Side-chain preferences of a minibinder against 6,7-dimethyl-8-ribityllumazine synthase

The target is 6,7-dimethyl-8-ribityllumazine synthase from the Microgenomates group.

Target sequence: MLKKQTIDASFNTAIVKNKKIAIVKADYYFELNSNLEKACKKTLLQNGISTENIKTFRAPGSWELPLIAQAVAKSGKFDAIVTFGIIVKGDTYHFDMIANECARALMQLSLDYSIPVAIEVLAVNNLKQAQERASRDDKNKGIEGAMAVLKALQILDEIQTH

Starting binder sequence: GLKVFEWRVYSGPDSTENDAFVLVVLDEDRGKATLFEDFADEDEYVVIEVDARTEEDRQAVIDRAEEIAEAALAALEEAN

Here is the predicted structure of the unmutated complex.
């Protein structure tokens, strides 16, 4: 079955179309994180971000996401960051530590550099929950991550202009 | 401005997850078109930006996207 549709842009494209977005995704659970990235990228493109303004960087796992995102933020070349990682409770002895420290560090980066950082690091009880959130449908959290940074960029622009 | 077209290919009417996704973004202000292709059985995706300054050029990108989506549908139907 083939479904075709035309989509109206949900943002003022003049505000966002020149913004540069970094995606930082973990290699661990590569297929699921790739599904999140794909959904994120297509959402950014649908809302007027040029493909040349979207850059993906890879980290080995969720633990390394804050370090790589910090390097991205420090470069001064990007207006926002979307991060993808998957942490499954039964998969690691350090589940709570990794989930909490990753989220804390990524939030601090957003505040320190005054740029949106979407935290789509999925801390889940089992793999099925991660699969449901990285599914090939409108429930994919990559969509949420892209929309979060676009909305934040629009609000930040509105604050600067009045 | 910006015109967006998408094609979603499903293996059956009860399927909730697409097996292929094709996107065209026409940016008339820049005279560019973007084609994005994503298939469920592949980790990688294809994204191509081309010059599309005329209506003929823009329609060619749309036609190519529809061709890709229809080929994906035919491949799924043949596997059954």
């Amino acid at each position: 079955m083939l479904k075709k549709q035309t989509i109206d842009a949900s943002f003022n494209t003049a505000i966002v179309k020149n913004k540069k977005i970094a995606i930082v995704k973990a290699d661990y659970y590569f297929e699921l994180n790739s599904n999140l990235e794909k959904a994120c990228k297509k959402t950014l493109l649908q809302n007027g971000i040029s493909t040349e303004n979207i850059k993906t960087f890879r980290a080995p796992g969720s633990w390394e996401l804050p370090l790589i995102a910090q390097a991205v933020a420090k470069s001064g070349k990007f207006d926002a960051i979307v991060t993808f990682g998957i942490i499954v409770k039964g998969d690691t002895y350090h589940f709570d530590m990794i989930a909490n420290e990753c989220a804390r560090a990524l939030m601090q980066l957003s505040l320190d550099y005054s740029i949106p950082v979407a935290i789509e690091v999925l801390a889940v009880n089992n793999l099925k929950q991660a699969q449901e959130r990285a599914s090939r449908d409108d429930k994919n959290k990559g969509i949420e991550g892209a929309m979060a940074v676009l909305k934040a960029l629009q609000i930040l622009d509105e604050i600067q202009t009045h | 401005g910006l015109k967006v077209f998408e094609w979603r290919v499903y293996s059956g009417p009860d399927s909730t997850e697409n097996d292929a996704f094709v996107l065209v973004v026409l940016d008339e202000d820049r005279g560019k078109a973007t084609l994005f292709e994503d298939f469920a059985d592949e980790d990688e995706y294809v994204v191509i930006e081309v010059d599309a300054r005329t209506e003929e050029d823009r329609q060619a990108v749309i036609d190519r996207a529809e061709e890709i989506a229809e080929a994906a549908l035919a491949a799924l139907e043949e596997a059954n």

All structures and binding effects described here are computed predictions, and none has been measured.

The first design combines the binder substitutions p.Phe21Asp and p.Ala40Tyr and ranks level with the start, which remains the incumbent. On the second strand, Asp21 keeps phenylalanine's contact with target Lys42 and adds a salt bridge, while loop residue Tyr40 lies against target Arg136 as alanine does. The added charge pairing and bulk bring no net benefit.

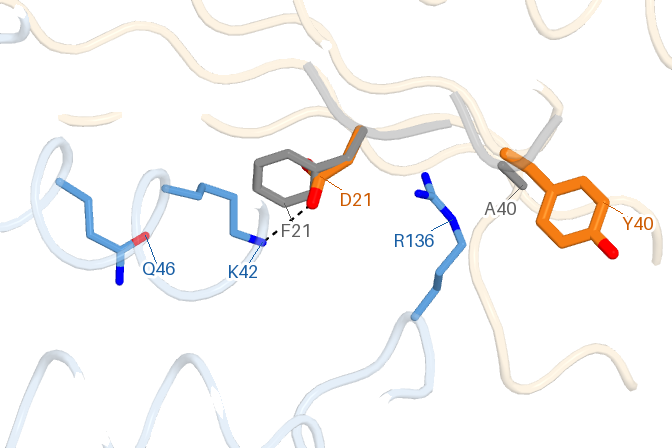
Substitutions p.Phe21Asp and p.Ala40Tyr with target Lys42, Gln46 and Arg136, showing old side chains in gray, new ones in orange and target residues in blue. These views use one predicted model apiece and draw its polar contacts as dashes; the text follows the consensus of the predictions, so the two can differ.

On the first strand, p.Val4Thr and p.Val9Leu are predicted to be tolerated and are not retained. Threonine, branched like valine, preserves the backbone hydrogen bond to target Ile7 and the packing against Ile7 and Gln46. Binder Leu9 reaches target Leu2, which valine only grazes, without evident advantage.

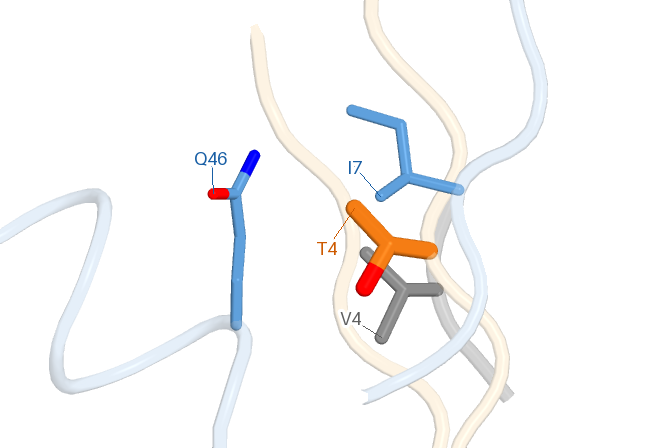
Substitution p.Val4Thr with target Ile7 and Gln46.

The design carrying p.Glu6Leu and p.Arg30Pro ranks far worse and is discarded. In the incumbent, first-strand Glu6 hydrogen-bonds to target Gln5 and Gln46, and loop residue Arg30 to target Ser50. Neither replacement side chain can form such bonds, but the variant cannot be placed reliably on the target, so the cause is uncertain.

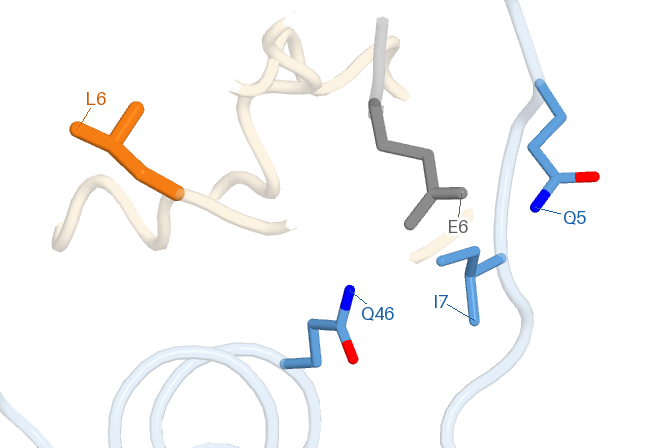
Substitution p.Glu6Leu superimposed on the earlier pose, with target Gln5, Ile7 and Gln46.

The loop substitution p.Asp43Pro is predicted to be advantageous and enters the incumbent. Proline keeps the contact with target Phe30 and removes a negative charge beside target Glu31. The backbone hydrogen bond to target Lys38 passes from this position to binder Phe39. Relief of repulsion plausibly explains the gain.

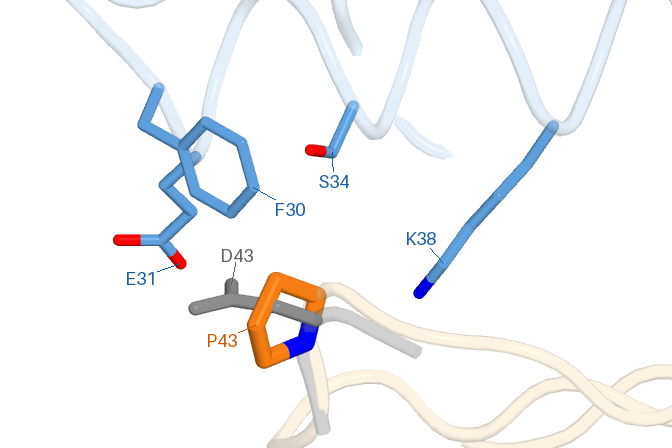
Substitution p.Asp43Pro with target Phe30, Glu31, Ser34 and Lys38.

With p.Val4Asn and p.Glu42Asp, the ranking is essentially unchanged and the incumbent stands. Binder Asn4 retains valine's contacts and adds hydrogen bonds to the target backbone at Ile7 and Gln46, perhaps merely replacing bonds to water. Loop residue 42 engages target Lys38 through its backbone with either side chain.

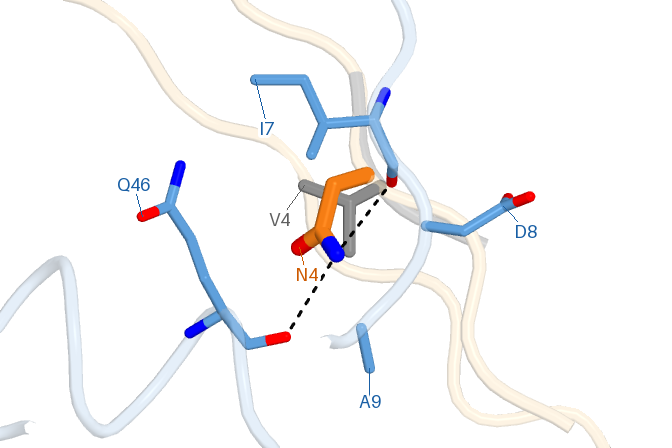
Substitution p.Val4Asn with target Ile7, Asp8, Ala9 and Gln46.

A design with p.Glu6Gln and p.Glu44Asp is predicted to bind more weakly and is dropped. Binder Gln6 still hydrogen-bonds to target Gln5 and Gln46, and loop residue 44 only brushes target Lys38 in either form. Elsewhere, binder Arg8 loses its salt bridge to target Asp138 and nears the like-charged Lys3. A less favorable charge balance may be responsible, though neither substitution is isolated.

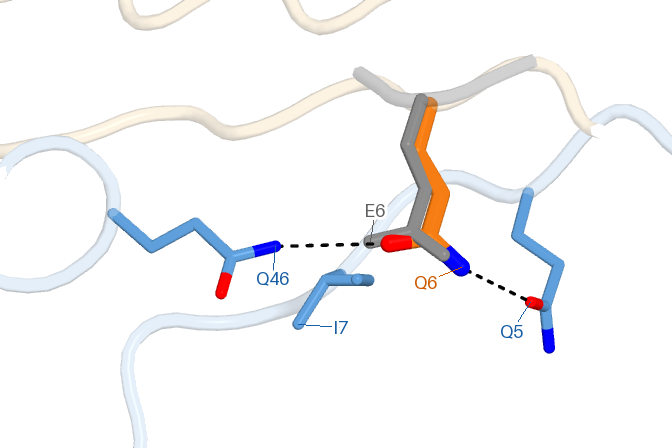
Substitution p.Glu6Gln with target Gln5, Ile7 and Gln46.

In the binder's helix, p.Glu78Ala scores level with the incumbent and is not adopted. Neither residue makes lasting contact with the target, consistent with the lack of effect.

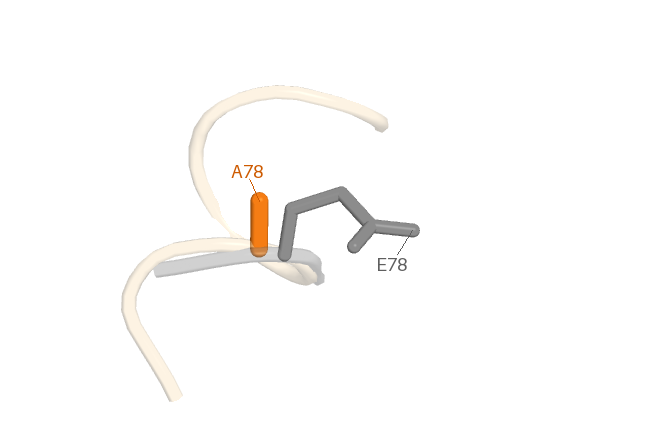
Substitution p.Glu78Ala, with no target residue near enough to draw.

Together, p.Phe21Ile and p.Ile48Thr score above the incumbent, and both are carried forward. Ile21 rests against target Lys42 as phenylalanine does, while fourth-strand position 48 has no persistent target contact before or after. Binder Glu6 exchanges its hydrogen bond to target Gln46 for a salt bridge with Lys42. The smaller isoleucine may make room for this pairing, but credit cannot be divided between the substitutions.

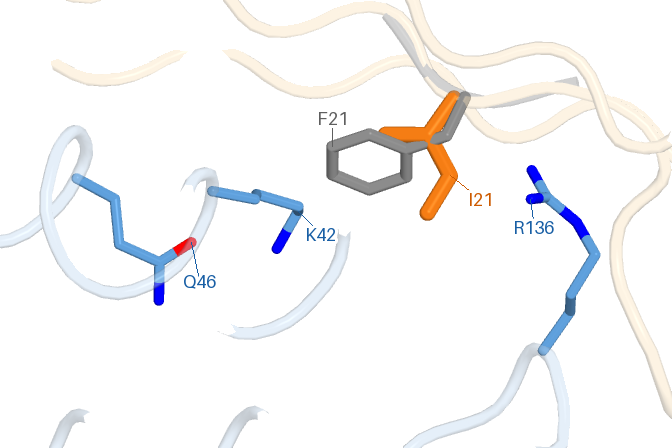
Substitution p.Phe21Ile with target Lys42, Gln46 and Arg136.

The p.Asn18Leu design is less likely to bind, by the model, and is rejected. This loop position keeps its backbone hydrogen bonds to target Arg136 but loses the side-chain bonds and packing, and neighboring binder Glu17 loses contact with target Ser135. Leucine appears poorly suited to this polar target loop.

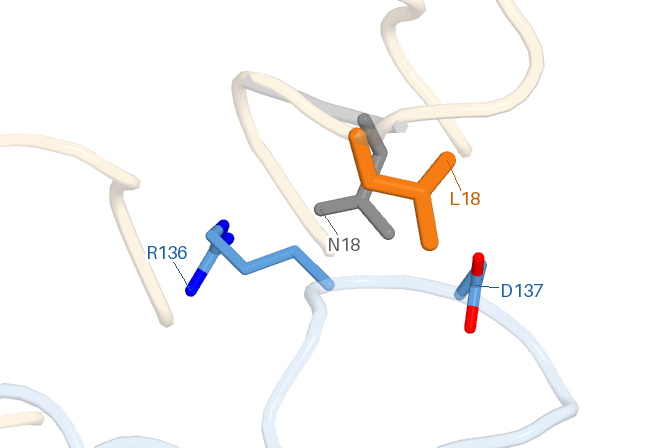
Substitution p.Asn18Leu with target Arg136 and Asp137.

The first-strand substitution p.Arg8Val is predicted to be tolerated and leaves the incumbent in place. Backbone pairing with target Lys3 survives. Valine gives up a salt bridge to target Asp138 but also removes a positive charge near target Lys42, and these effects may cancel.

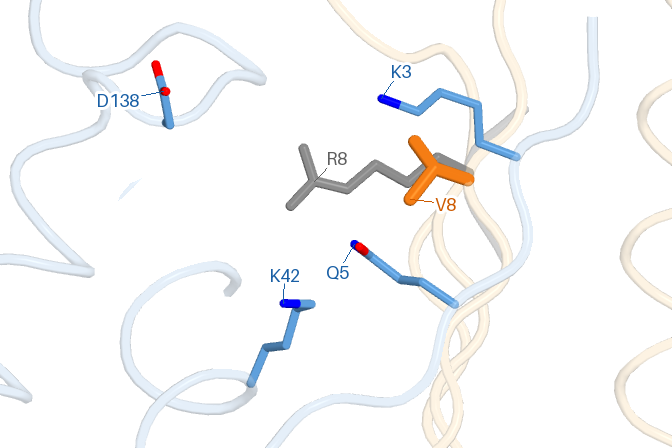
Substitution p.Arg8Val with target Lys3, Gln5, Lys42 and Asp138.

The loop substitutions p.Glu17Thr and p.Pro43Thr rank about equal to the incumbent and are not kept. Thr17 still touches target Arg136 but loses the bond to its backbone and the contact with Ser135. Thr43 meets target Glu31 as well as Phe30, suggesting that the absence of negative charge matters more here than proline's rigidity.

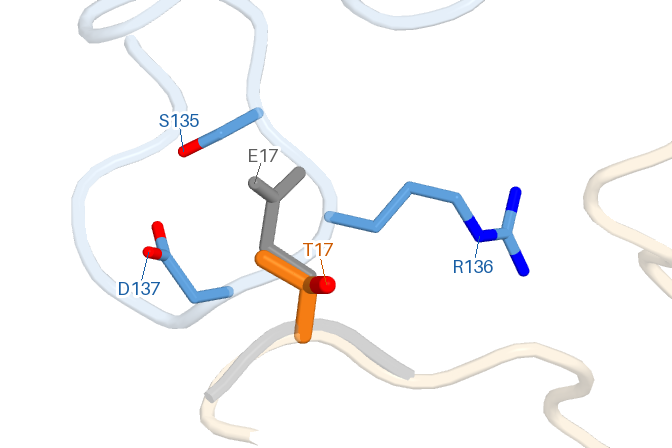
Substitution p.Glu17Thr with target Ser135, Arg136 and Asp137.

The combination of p.Trp7Val and p.Val47Lys scores far below the incumbent and is discarded. Before substitution, first-strand Trp7 lies against target Leu2 and Lys4, and fourth-strand Val47 against target Leu45 and Thr51. Losing the large ring or placing a charge beside leucine could each be costly, but no dependable model of the complex emerges to distinguish them.

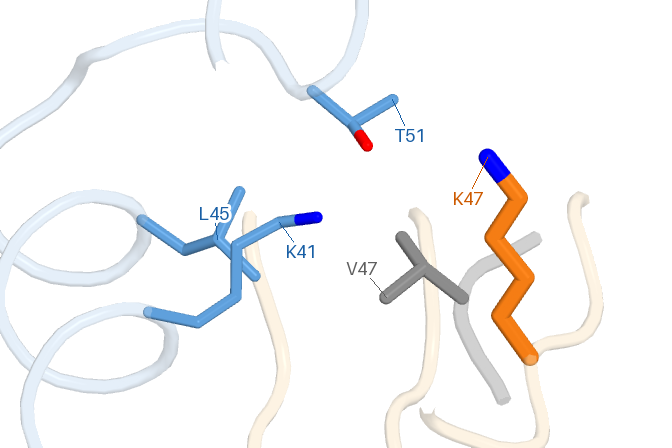
Substitution p.Val47Lys superimposed on the earlier pose, with target Lys41, Leu45 and Thr51.

Pairing p.Ile21Glu with p.Phe36Trp is predicted to be damaging, so the incumbent stays. Glu21 adds a salt bridge to target Lys42, and third-strand Trp36 reaches target Lys38 in addition to Lys41, Lys42 and Leu45. However, binder Val25 and Thr34 both lose contact with Leu45. Disturbed packing around this leucine may outweigh the additions.

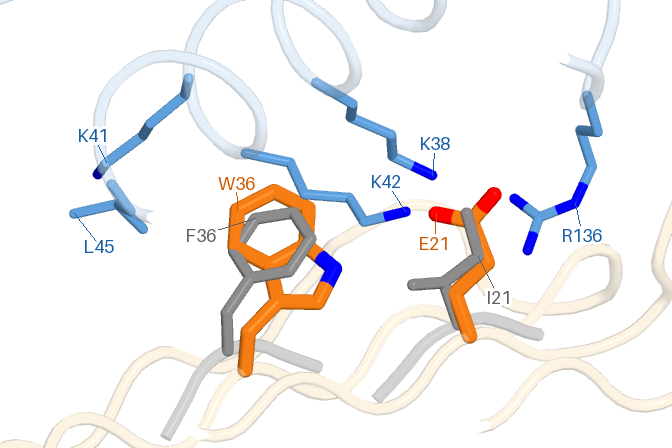
Substitutions p.Phe36Trp and p.Ile21Glu with target Lys38, Lys41, Lys42, Leu45 and Arg136.

Alone, p.Glu17Gln makes no appreciable difference to the ranking and is not adopted. Glutamine reproduces glutamate's contacts with target Ser135 and Arg136, so the charge seems dispensable.

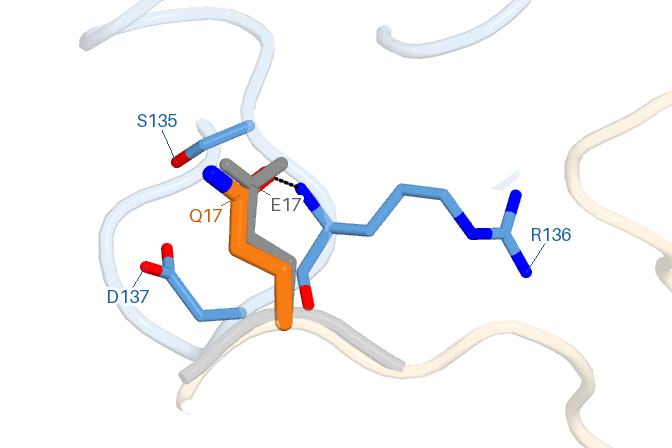
Substitution p.Glu17Gln with target Ser135, Arg136 and Asp137.

The design with p.Phe39Glu and p.Glu49Thr scores alongside the incumbent without replacing it. Third-strand position 39 bonds to target Lys38 through its backbone with either residue. On the fourth strand, Thr49 removes a negative charge near target Glu52 and hydrogen-bonds to target Thr51. The contacts do not clearly explain why no gain follows.

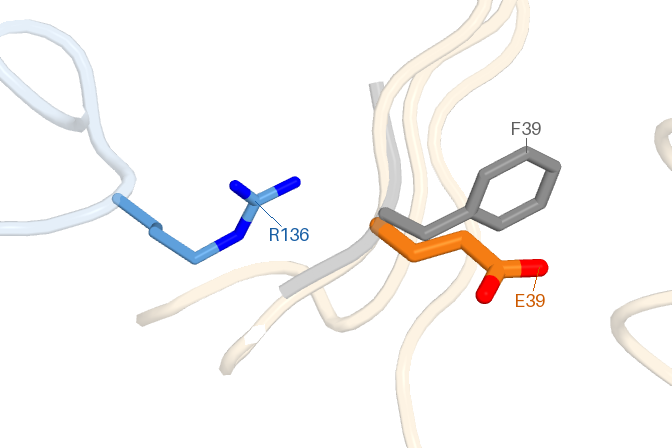
Substitution p.Phe39Glu with target Arg136.

With p.Phe36Gln, the design ranks worse and is set aside. Glutamine still touches target Lys42 and Leu45 but not Lys41, which also loses its hydrogen bond to binder Tyr45. Phenylalanine probably covers the leucine and the nonpolar lysine stems better than a polar amide can.

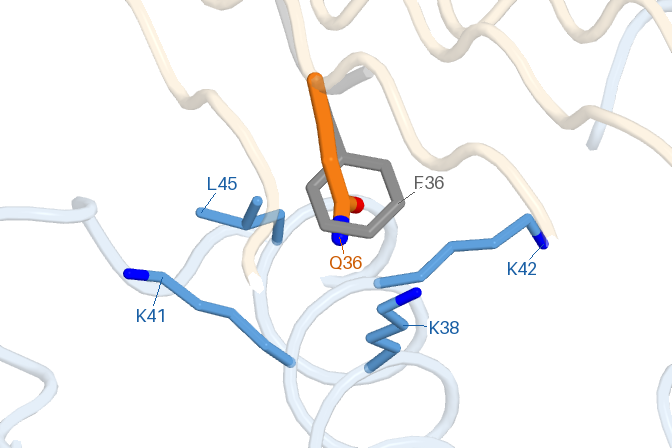
Substitution p.Phe36Gln with target Lys38, Lys41, Lys42 and Leu45.

Also on the third strand, p.Thr34Lys yields a design predicted to bind far more weakly, which is rejected. Lysine keeps threonine's contact with target Leu45 and extends to Ser50, but binder Val25 loses its hold on Leu45. A long, charged side chain apparently disrupts this hydrophobic patch.

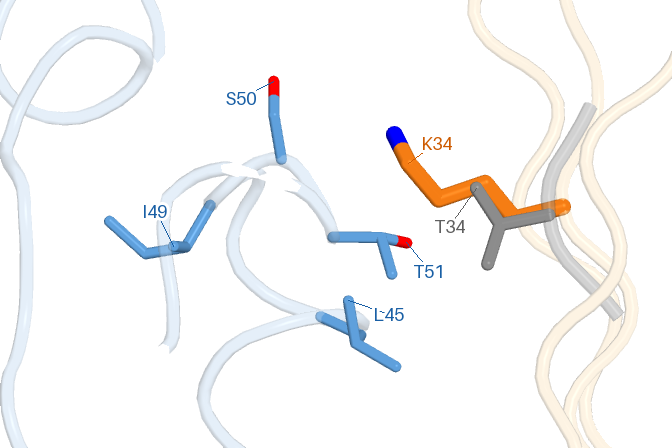
Substitution p.Thr34Lys with target Leu45, Ile49, Ser50 and Thr51.

The design combining p.Leu2Met and p.Tyr45Ala is more likely to bind, by the model, and becomes the incumbent. First-strand Met2 adds target Asn47 to leucine's contacts with Thr13 and Gly48. Loop residue Ala45 still touches target Lys38 but gives up tyrosine's packing and hydrogen bonds with Glu37 and Lys41. Elsewhere, binder Thr16 bonds to target Asp137 and binder Arg30 pairs with target Glu52, while some bonds to the target Arg136 backbone disappear. Methionine's reach or alanine's smaller bulk might improve the fit, but neither is tested alone.

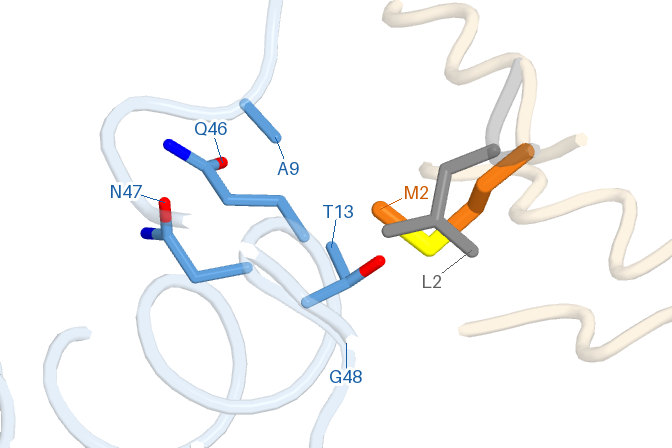
Substitution p.Leu2Met with target Ala9, Thr13, Gln46, Asn47 and Gly48.

This design is the best overall and ranks far better than the start, with a confidently predicted interface. It carries p.Leu2Met, p.Phe21Ile, p.Asp43Pro, p.Tyr45Ala and p.Ile48Thr.

Final binder sequence: GMKVFEWRVYSGPDSTENDAIVLVVLDEDRGKATLFEDFADEPEAVVTEVDARTEEDRQAVIDRAEEIAEAALAALEEAN

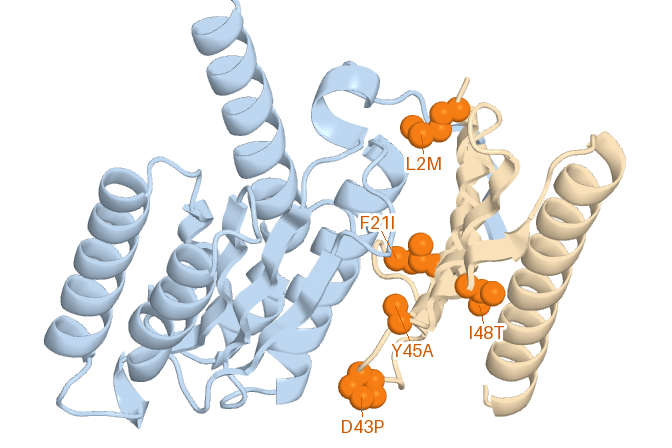
The final complex, with the target in pale blue, the binder in pale orange and side chains that differ from the start as orange spheres.

The predictions favor a binder whose first strand pairs with the target's N-terminal segment through the backbone at positions 4, 6, 8 and 10. Positions 4 and 8 accept other side chains, whereas Glu6 and Trp7 are best retained, although both are changed only in pairs. Against the target helix bearing Lys42 and Leu45, the predictions favor compact, uncharged binder residues at 25, 34 and 47, with phenylalanine at 36. In the binder's loops, they prefer asparagine to leucine at 18, facing target Arg136, and an uncharged residue at 43, beside target Phe30 and Glu31. Ile21 with Thr48, and Met2 with Ala45, are supported only as pairs. The main features to avoid are charge or added bulk around target Leu45 and an acidic side chain near target Glu31; an extra salt bridge or hydrogen bond does not by itself ensure tighter predicted binding.